A phenylalanine on a strand of the target, an RNA-directed DNA polymerase from Chromatiales, lay amid a cluster of aromatic and aliphatic side chains. An 83-residue, three-helix minibinder was modelled against this site. All structures and changes in binding described here were computed, not measured.

Target sequence: MGFDFLGFNFRKYHGKLLIKPSKTSIAAVKGKIRAIIKAGGSLPQDALIRRLNPIIRGWGSYYRHVVSKQVFSDIDHAIWRMTWNWAKRRHPQKGQRWIKDRYFAHRDGRDWVFTDGSDTLFQMASIPIRRHVKIRGQANPYDPDWAAYFRRRYVRQGKPTPYLAHWLST

Starting binder: SLERMLRNIKREIPNFMRTMRRIIRLMFESPGAPEEYPPERISSHLTKAFLNQLQEKYGLSDEDVDFLYNQLMGELRAFIRSQ

Predicted complex (target, then binder):
């Protein structure tokens, strides 16, 4: 079975360690996206995209080094169904082709891209899964996108707070 | 209160470290795992994620997070070397 920790599932399968997104984390990101789309029934498309993209990018970046392309594609498909249903609900008297042409476009060899021309919904499957390093064991410890994100939040110039440092040492 | 918050953080850190040592040990006990999942990279990633959760939960400063990151990673790197 294994165990979950910080949104990852760690398990052994036929003697090999597998690290993957936990089922709970997958359900949670889908649930969060669904809630935003349901609450955003009256939002213009660009506002909906701007609310969704940070969530989709953040989740994808967090898991990219352990996730299979199939997991990203499965989540992208679920999101597509939600945006398609959102688009249909806004135009009950329009045909499906009209609705598709209104909210979706062909971009970069992919059809059904949710976009209004200026804002485009991010697709997790577009995140490279293979790292850009040639030698195993000497891979960059930080994906540049991941490292930049955490560097902004965690690694700063400055001394630790004296109170916290003192308290933890006791 | 601040004192209660710090007591909770001091309790949560040992739990995190225990789990991390379990994960690192599992990596070195599993054929091919350190090559596919480099232990220092995974440790850094999970330590940052843990501290981000603490920062959101308890309002830690970026300086506090930097301090904790360096302390925890020092211990985890030493543990990795011991494997």
């Amino acid at each position: 079975m294994g165990f979950d920790f910080l949104g990852f599932n760690f398990r052994k399968y036929h003697g090999k360690l597998l690290i993957k997104p936990s089922k709970t984390s997958i359900a949670a990101v889908k649930g969060k996206i669904r809630a935003i789309i349901k609450a955003g029934g009256s939002l213009p498309q660009d506002a909906l995209i701007r609310r969704l993209n940070p969530i989709i990018r953040g989740w994808g970046s967090y898991y990219r080094h352990v996730v299979s392309k199939q997991v990203f594609s499965d989540i992208d498909h679920a999101i597509w169904r939600m945006t398609w249903n959102w688009a249909k609900r806004r135009h009950p008297q329009k045909g499906q082709r009209w609705i598709k042409d209104r909210y979706f476009a062909h971009r970069d060899g992919r059809d059904w891209v949710f976009t209004d021309g200026s804002d485009t919904l991010f697709q997790m499957a577009s995140i490279p899964i293979r790292r850009h390093v040639k030698i195993r064991g000497q891979a960059n410890p930080y994906d540049p996108d991941w490292a930049a994100y955490f560097r902004r939040r965690y690694v700063r110039q400055g001394k630790p707070t004296p109170y916290l440092a003192h308290w933890l040492s006791t | 209160s601040l004192e209660r918050m710090l007591r909770n953080i001091k309790r949560e850190i040992p739990n995190f470290m225990r789990t991390m040592r379990r994960i690192i040990r599992l990596m070195f006990e599993s054929p091919g795992a350190p090559e596919e999942y480099p232990p220092e990279r995974i440790s850094s990633h999970l330590t940052k994620a843990f501290l981000n959760q603490l920062q959101e939960k308890y309002g830690l400063s970026d300086e506090d997070v930097d301090f904790l990151y360096n302390q925890l990673m020092g211990e985890l790197r030493a543990f990795i070397r011991s494997q």

That phenylalanine, target F5, met binder F16, T19 and I23 from helix 1 and L46 from helix 2. In the loop between these helices, binder Y37 hydrogen-bonded to the backbone of target I19, while helix 3 lay against target L164 and L168. Each variant was compared with the parent sequence, meaning the best design up to that point.

## R22Q, M27Q and S61F

Swapping in R22Q, M27Q and S61F left a weaker predicted binder. In helix 1, R22 had rested against target F3, a contact glutamine did not keep, while Q27 settled against target L17, which methionine had only grazed. Loop position 61 stayed marginal, brushing target K159 instead of T161. The binder shifted and lost contacts with target F150 and P160. Arginine can lie flat on an aromatic ring, so its loss may have mattered, but no swap was tested alone.

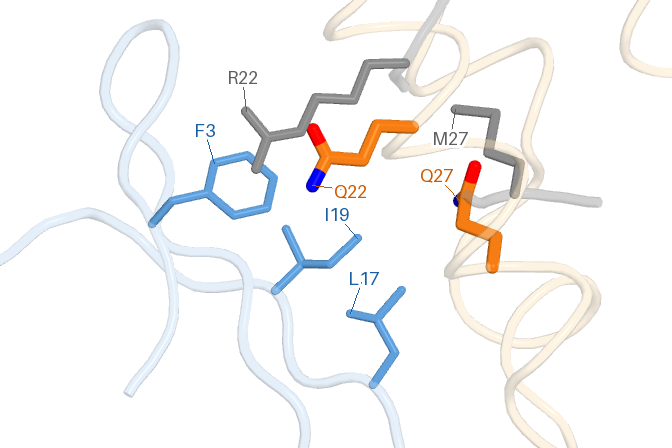
Binder swaps M27Q and R22Q beside target F3, L17 and I19, with old side chains gray, new ones orange and target residues blue. Only one of the repeated predictions is pictured each time, with dashes for its possible hydrogen bonds; the text counts only contacts that most of the models share.

## K10L, R41D and A49V

In the K10L, R41D and A49V variant, predicted recognition of the target was far poorer. K10 in helix 1 had lain against target W167 and hydrogen-bonded to T170; in helix 2, R41 had met target H65 and A49 target Y62. The variant could not be placed reliably on the target. A lost hydrogen bond, a reversed charge or crowding by valine could each have contributed.

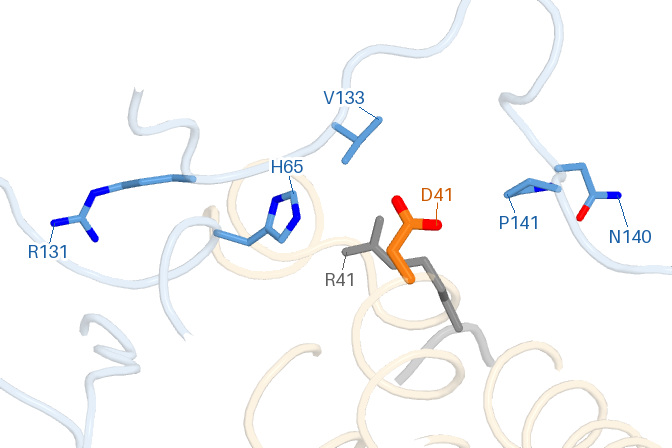
Binder swap R41D with target H65, R131, V133, N140 and P141.

## D66W

According to the model, D66W probably raised affinity for the target. The aspartate in helix 3 had touched target Y154, whereas tryptophan lay against A147 and F150. The binder moved, and its K48 parted from F150. The broad indole ring may have covered nonpolar surface better than a small, charged side chain could. This variant became the parent sequence.

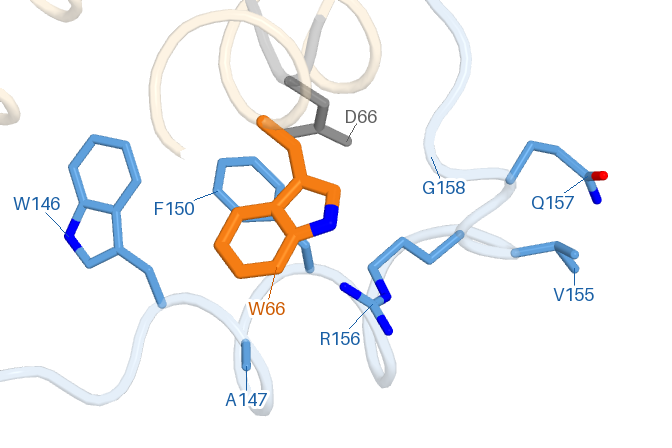
Binder swap D66W with target residues including W146, A147 and F150.

## I42F

With I42F, interaction with the target was predicted to be more favourable. Isoleucine in helix 2 had scarcely reached target V66, but phenylalanine engaged F8, F10 and I19. The larger ring plausibly filled hydrophobic space that isoleucine had left open, with aromatic neighbours to suit it. The swap was carried forward.

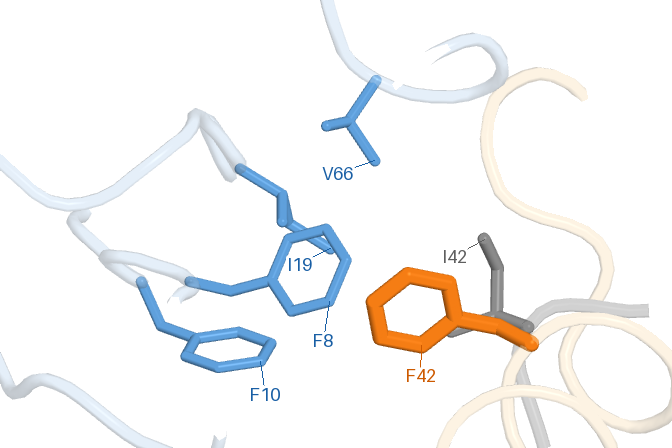
Binder swap I42F with target F8, F10, I19 and V66.

## E3R, E36I and W66D

Together, E3R, E36I and W66D boosted computed affinity. Neither position 3 in helix 1 nor loop position 36 had a lasting target contact before or after. W66 had already lost its hold in the parent sequence, and the restored aspartate found none. The binder shifted, and its L2 left target Y163. These contacts did not explain the gain, and no single swap could be credited. All were kept, alongside I42F, in the new parent sequence.

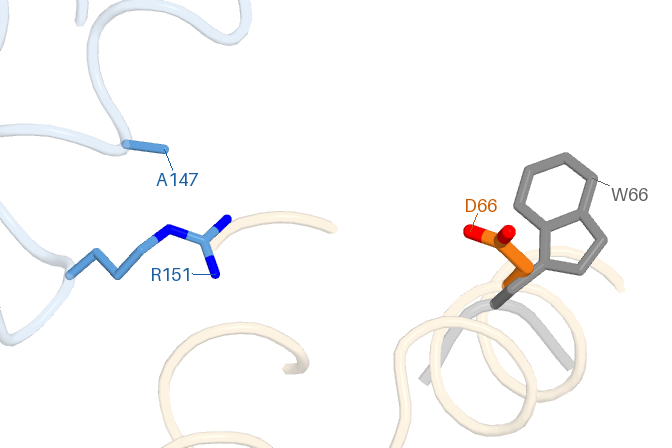
Binder swap W66D with target A147 and R151.

## E56L

The prediction for E56L was of little consequence either way. Neither glutamate nor leucine at this helix 2 position held on to the target, although the binder shifted and its M27 met target L17. Added hydrophobicity presumably offered little without a surface to cover, and the swap was not kept.

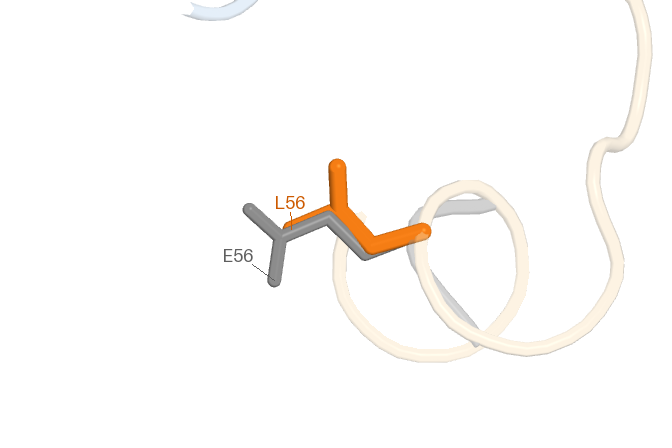
Binder swap E56L, with the old binder laid onto the new pose and no target residue near enough to draw.

## H45I

Swapping in H45I left a binder predicted to be about equally good. H45 in helix 2 had touched target F8 and Y62 and hydrogen-bonded to the Y62 backbone. Isoleucine gave up that bond but kept both rings and added target H65. As the binder moved, its L6 replaced its L68 against target L164, and its R41 met H65. The new contacts may have offset the missing bond. The parent sequence retained histidine.

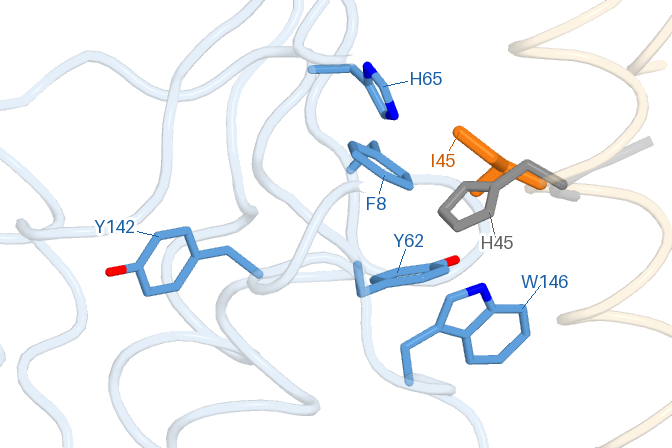
Binder swap H45I with target F8, Y62, H65, Y142 and W146.

## F16P, M20A and F67Q

With F16P, M20A and F67Q, modelled recognition was far poorer, and no dependable bound arrangement emerged. In helix 1, F16 had covered target F5 and L6, and M20 had also met F5. F67 in helix 3 no longer had a stable contact. Stripping large nonpolar groups from around F5 was a likely cause, and proline may also have disrupted the helix, though these effects could not be separated.

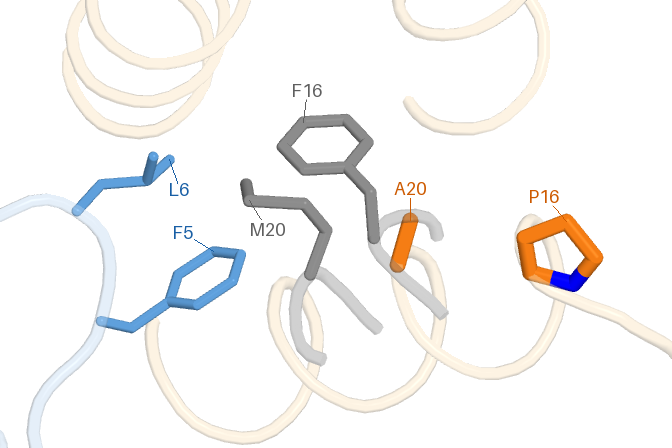
Binder swaps F16P and M20A near target F5 and L6, with the variant laid onto the earlier design's pose.

## S30T

In the model, S30T probably made little difference to affinity. The loop serine had touched target L17; threonine kept that contact and also reached K16 as the binder shifted. Its extra methyl group may have buried too little surface to matter, and serine stayed.

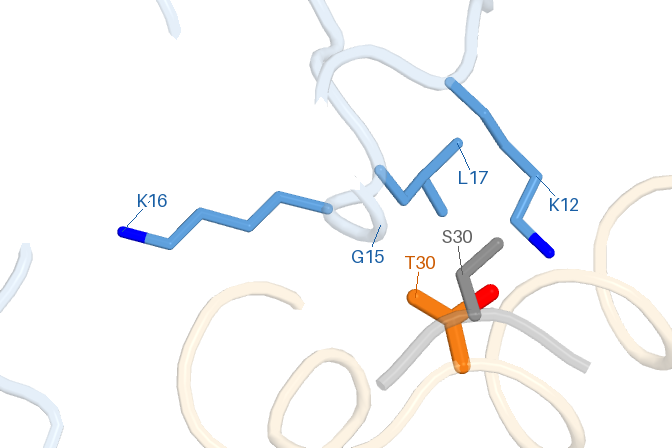
Binder swap S30T with target K12, G15, K16 and L17.

## R41F

Under R41F, the predicted interaction was essentially unaffected. The helix 2 arginine had leaned on target I135, while phenylalanine met H65 instead. The accompanying movement drew binder F42 away from target F8, F10 and I19. One set of contacts may have been traded for another, although it was unclear why that loss cost so little. The swap was not adopted.

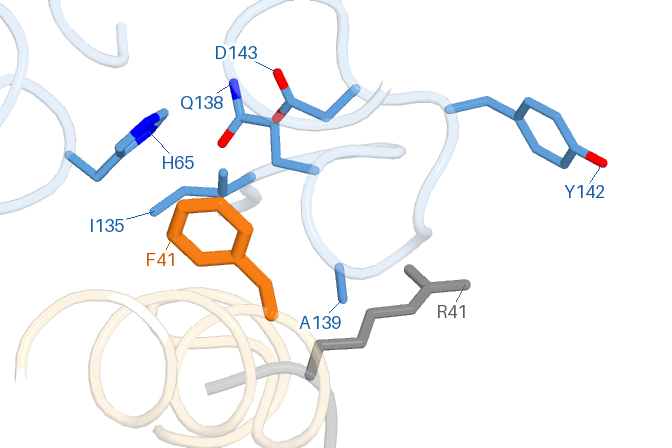
Binder swap R41F with target residues including H65, I135 and Y142.

## F16H, R41W and H45M

The combination of F16H, R41W and H45M compromised predicted affinity. In helix 1, H16 kept target F5 but lost L6. In helix 2, W41 exchanged target I135 for H65 and Y142, and M45 stayed against F8 and Y62 without the backbone hydrogen bond. The binder shifted: its M27 gained target L17, but its F42 left target F8 and F10, and its F50 left target L6. Poorer coverage of the hydrophobic cluster may have been responsible, though no one swap could be blamed.

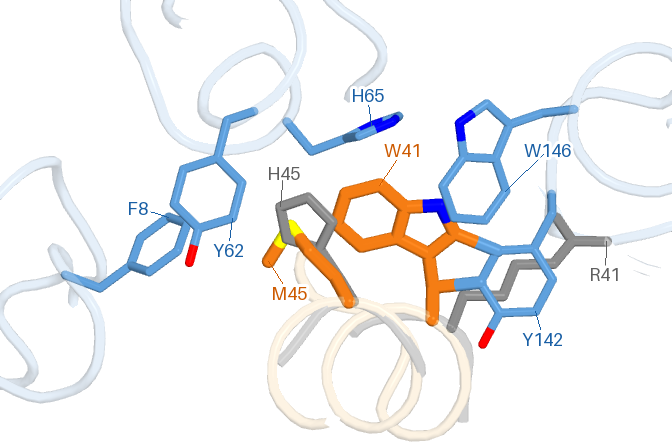
Binder swaps H45M and R41W with target F8, Y62, H65, Y142 and W146, the old binder laid onto the new pose.

## E56A

The computed verdict on E56A was neutral. Like glutamate, alanine made no persistent target contact from helix 2, although the binder moved and its F50 lost target L6. Together with E56L, this suggested that position 56 was fairly indifferent to size and charge. The parent sequence was unchanged.

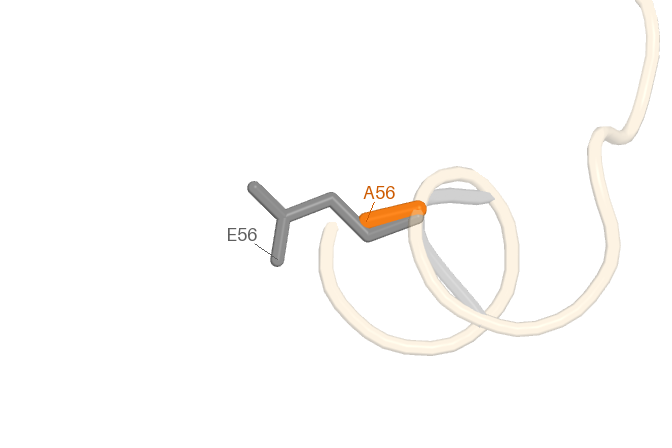
Binder swap E56A, with the old binder laid onto the new pose and no target residue within drawing range.

## K48S, F50W and D64Y

Swapping in K48S, F50W and D64Y left expected binding about as strong as before. In helix 2, S48 met target A147 where lysine had skimmed N140, and W50 kept phenylalanine's contact with target L6. In helix 3, Y64 lost aspartate's hydrogen bond to target T161 and its contact with L164.

The binder resettled, with its N52 and V65 against target R151 and its Q53 hydrogen-bonded to the backbone of target L168. Meanwhile, binder F16 left target L6, and binder L68 left target L164. Gains and losses seemed to cancel, and the swaps were not kept.

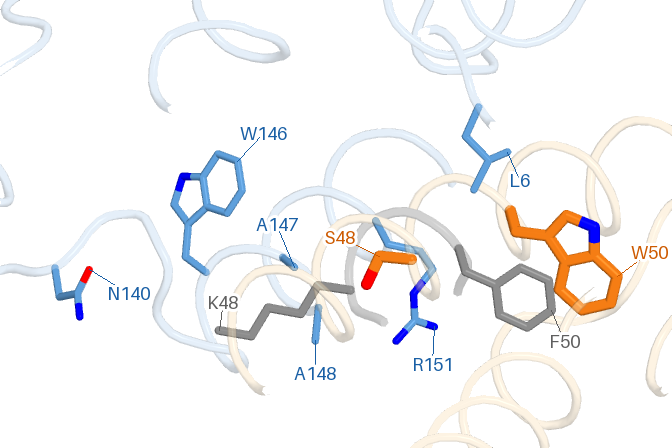
Binder swaps K48S and F50W with target residues including L6, N140, A147 and R151.

## G59F

In the G59F variant, predicted recognition was intact but no better. The loop glycine had no regular partner, and phenylalanine only brushed target V155 and R156. The ring probably remained too exposed to contribute, and glycine was retained.

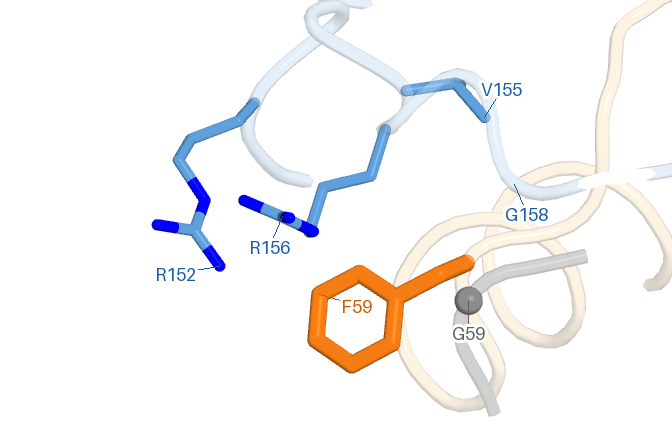
Binder swap G59F with target R152, V155, R156 and G158.

## L46K

By the model's estimate, L46K sharply lowered affinity. L46 in helix 2 had nestled against target F5, L6 and F8; with lysine there, no credible complex was found. The likely reason was the cost of burying a charge among nonpolar side chains, which cannot replace the water it sheds. Leucine stayed.

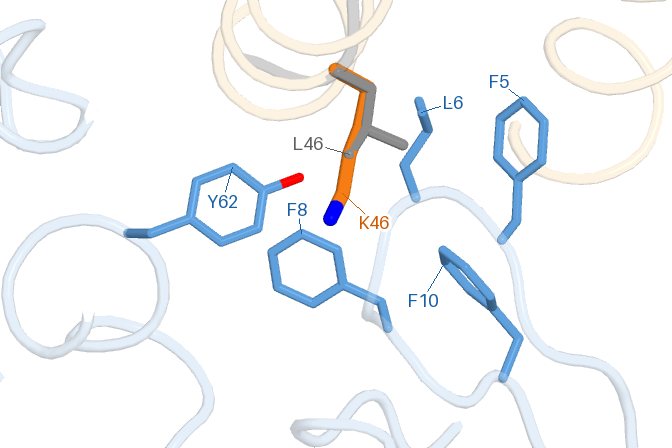
Binder swap L46K with target F5, L6, F8, F10 and Y62, the variant laid onto the earlier design's pose.

## The resulting design

The best design came from the E3R, E36I and W66D variant. It differed from the start by E3R, E36I and I42F, and was predicted to bind far better, with a confidently modelled interface.

Final binder: SLRRMLRNIKREIPNFMRTMRRIIRLMFESPGAPEIYPPERFSSHLTKAFLNQLQEKYGLSDEDVDFLYNQLMGELRAFIRSQ

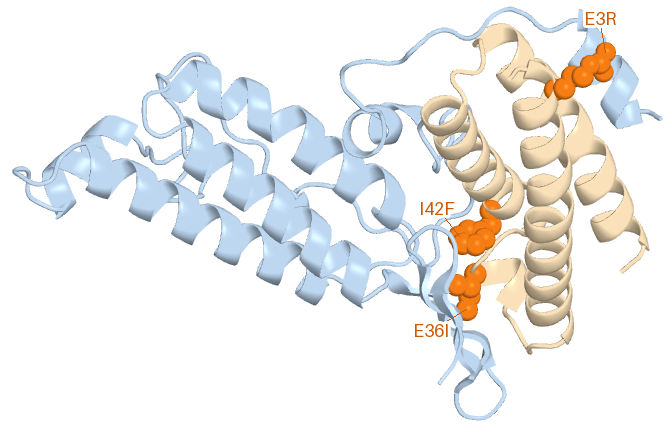
The whole final complex, with the target pale blue, the binder pale orange and side chains that differ from the start as orange spheres.

The predictions favoured nonpolar coverage of target F3, F5, L6, F8, F10 and I19. The clearest evidence supported phenylalanine at binder position 42 and a hydrophobic residue such as leucine at 46. Binder F16, M20, I23 and L26 extended this face, although the first two were changed only in combinations and the others never. Binder Y37, also untested, kept its hydrogen bond to the target backbone. Position 45 accepted histidine or isoleucine against target F8 and Y62, and position 41 accepted arginine or phenylalanine.

The predictions argued against a charge at binder position 46, and against combinations that removed the large nonpolar side chains at 16 and 20 or disturbed flanking contacts such as those of K10 and R22. Extra hydrophobic bulk at 30, 56 or 59 brought no expected benefit; it paid most clearly where it reached into the target's aromatic cluster.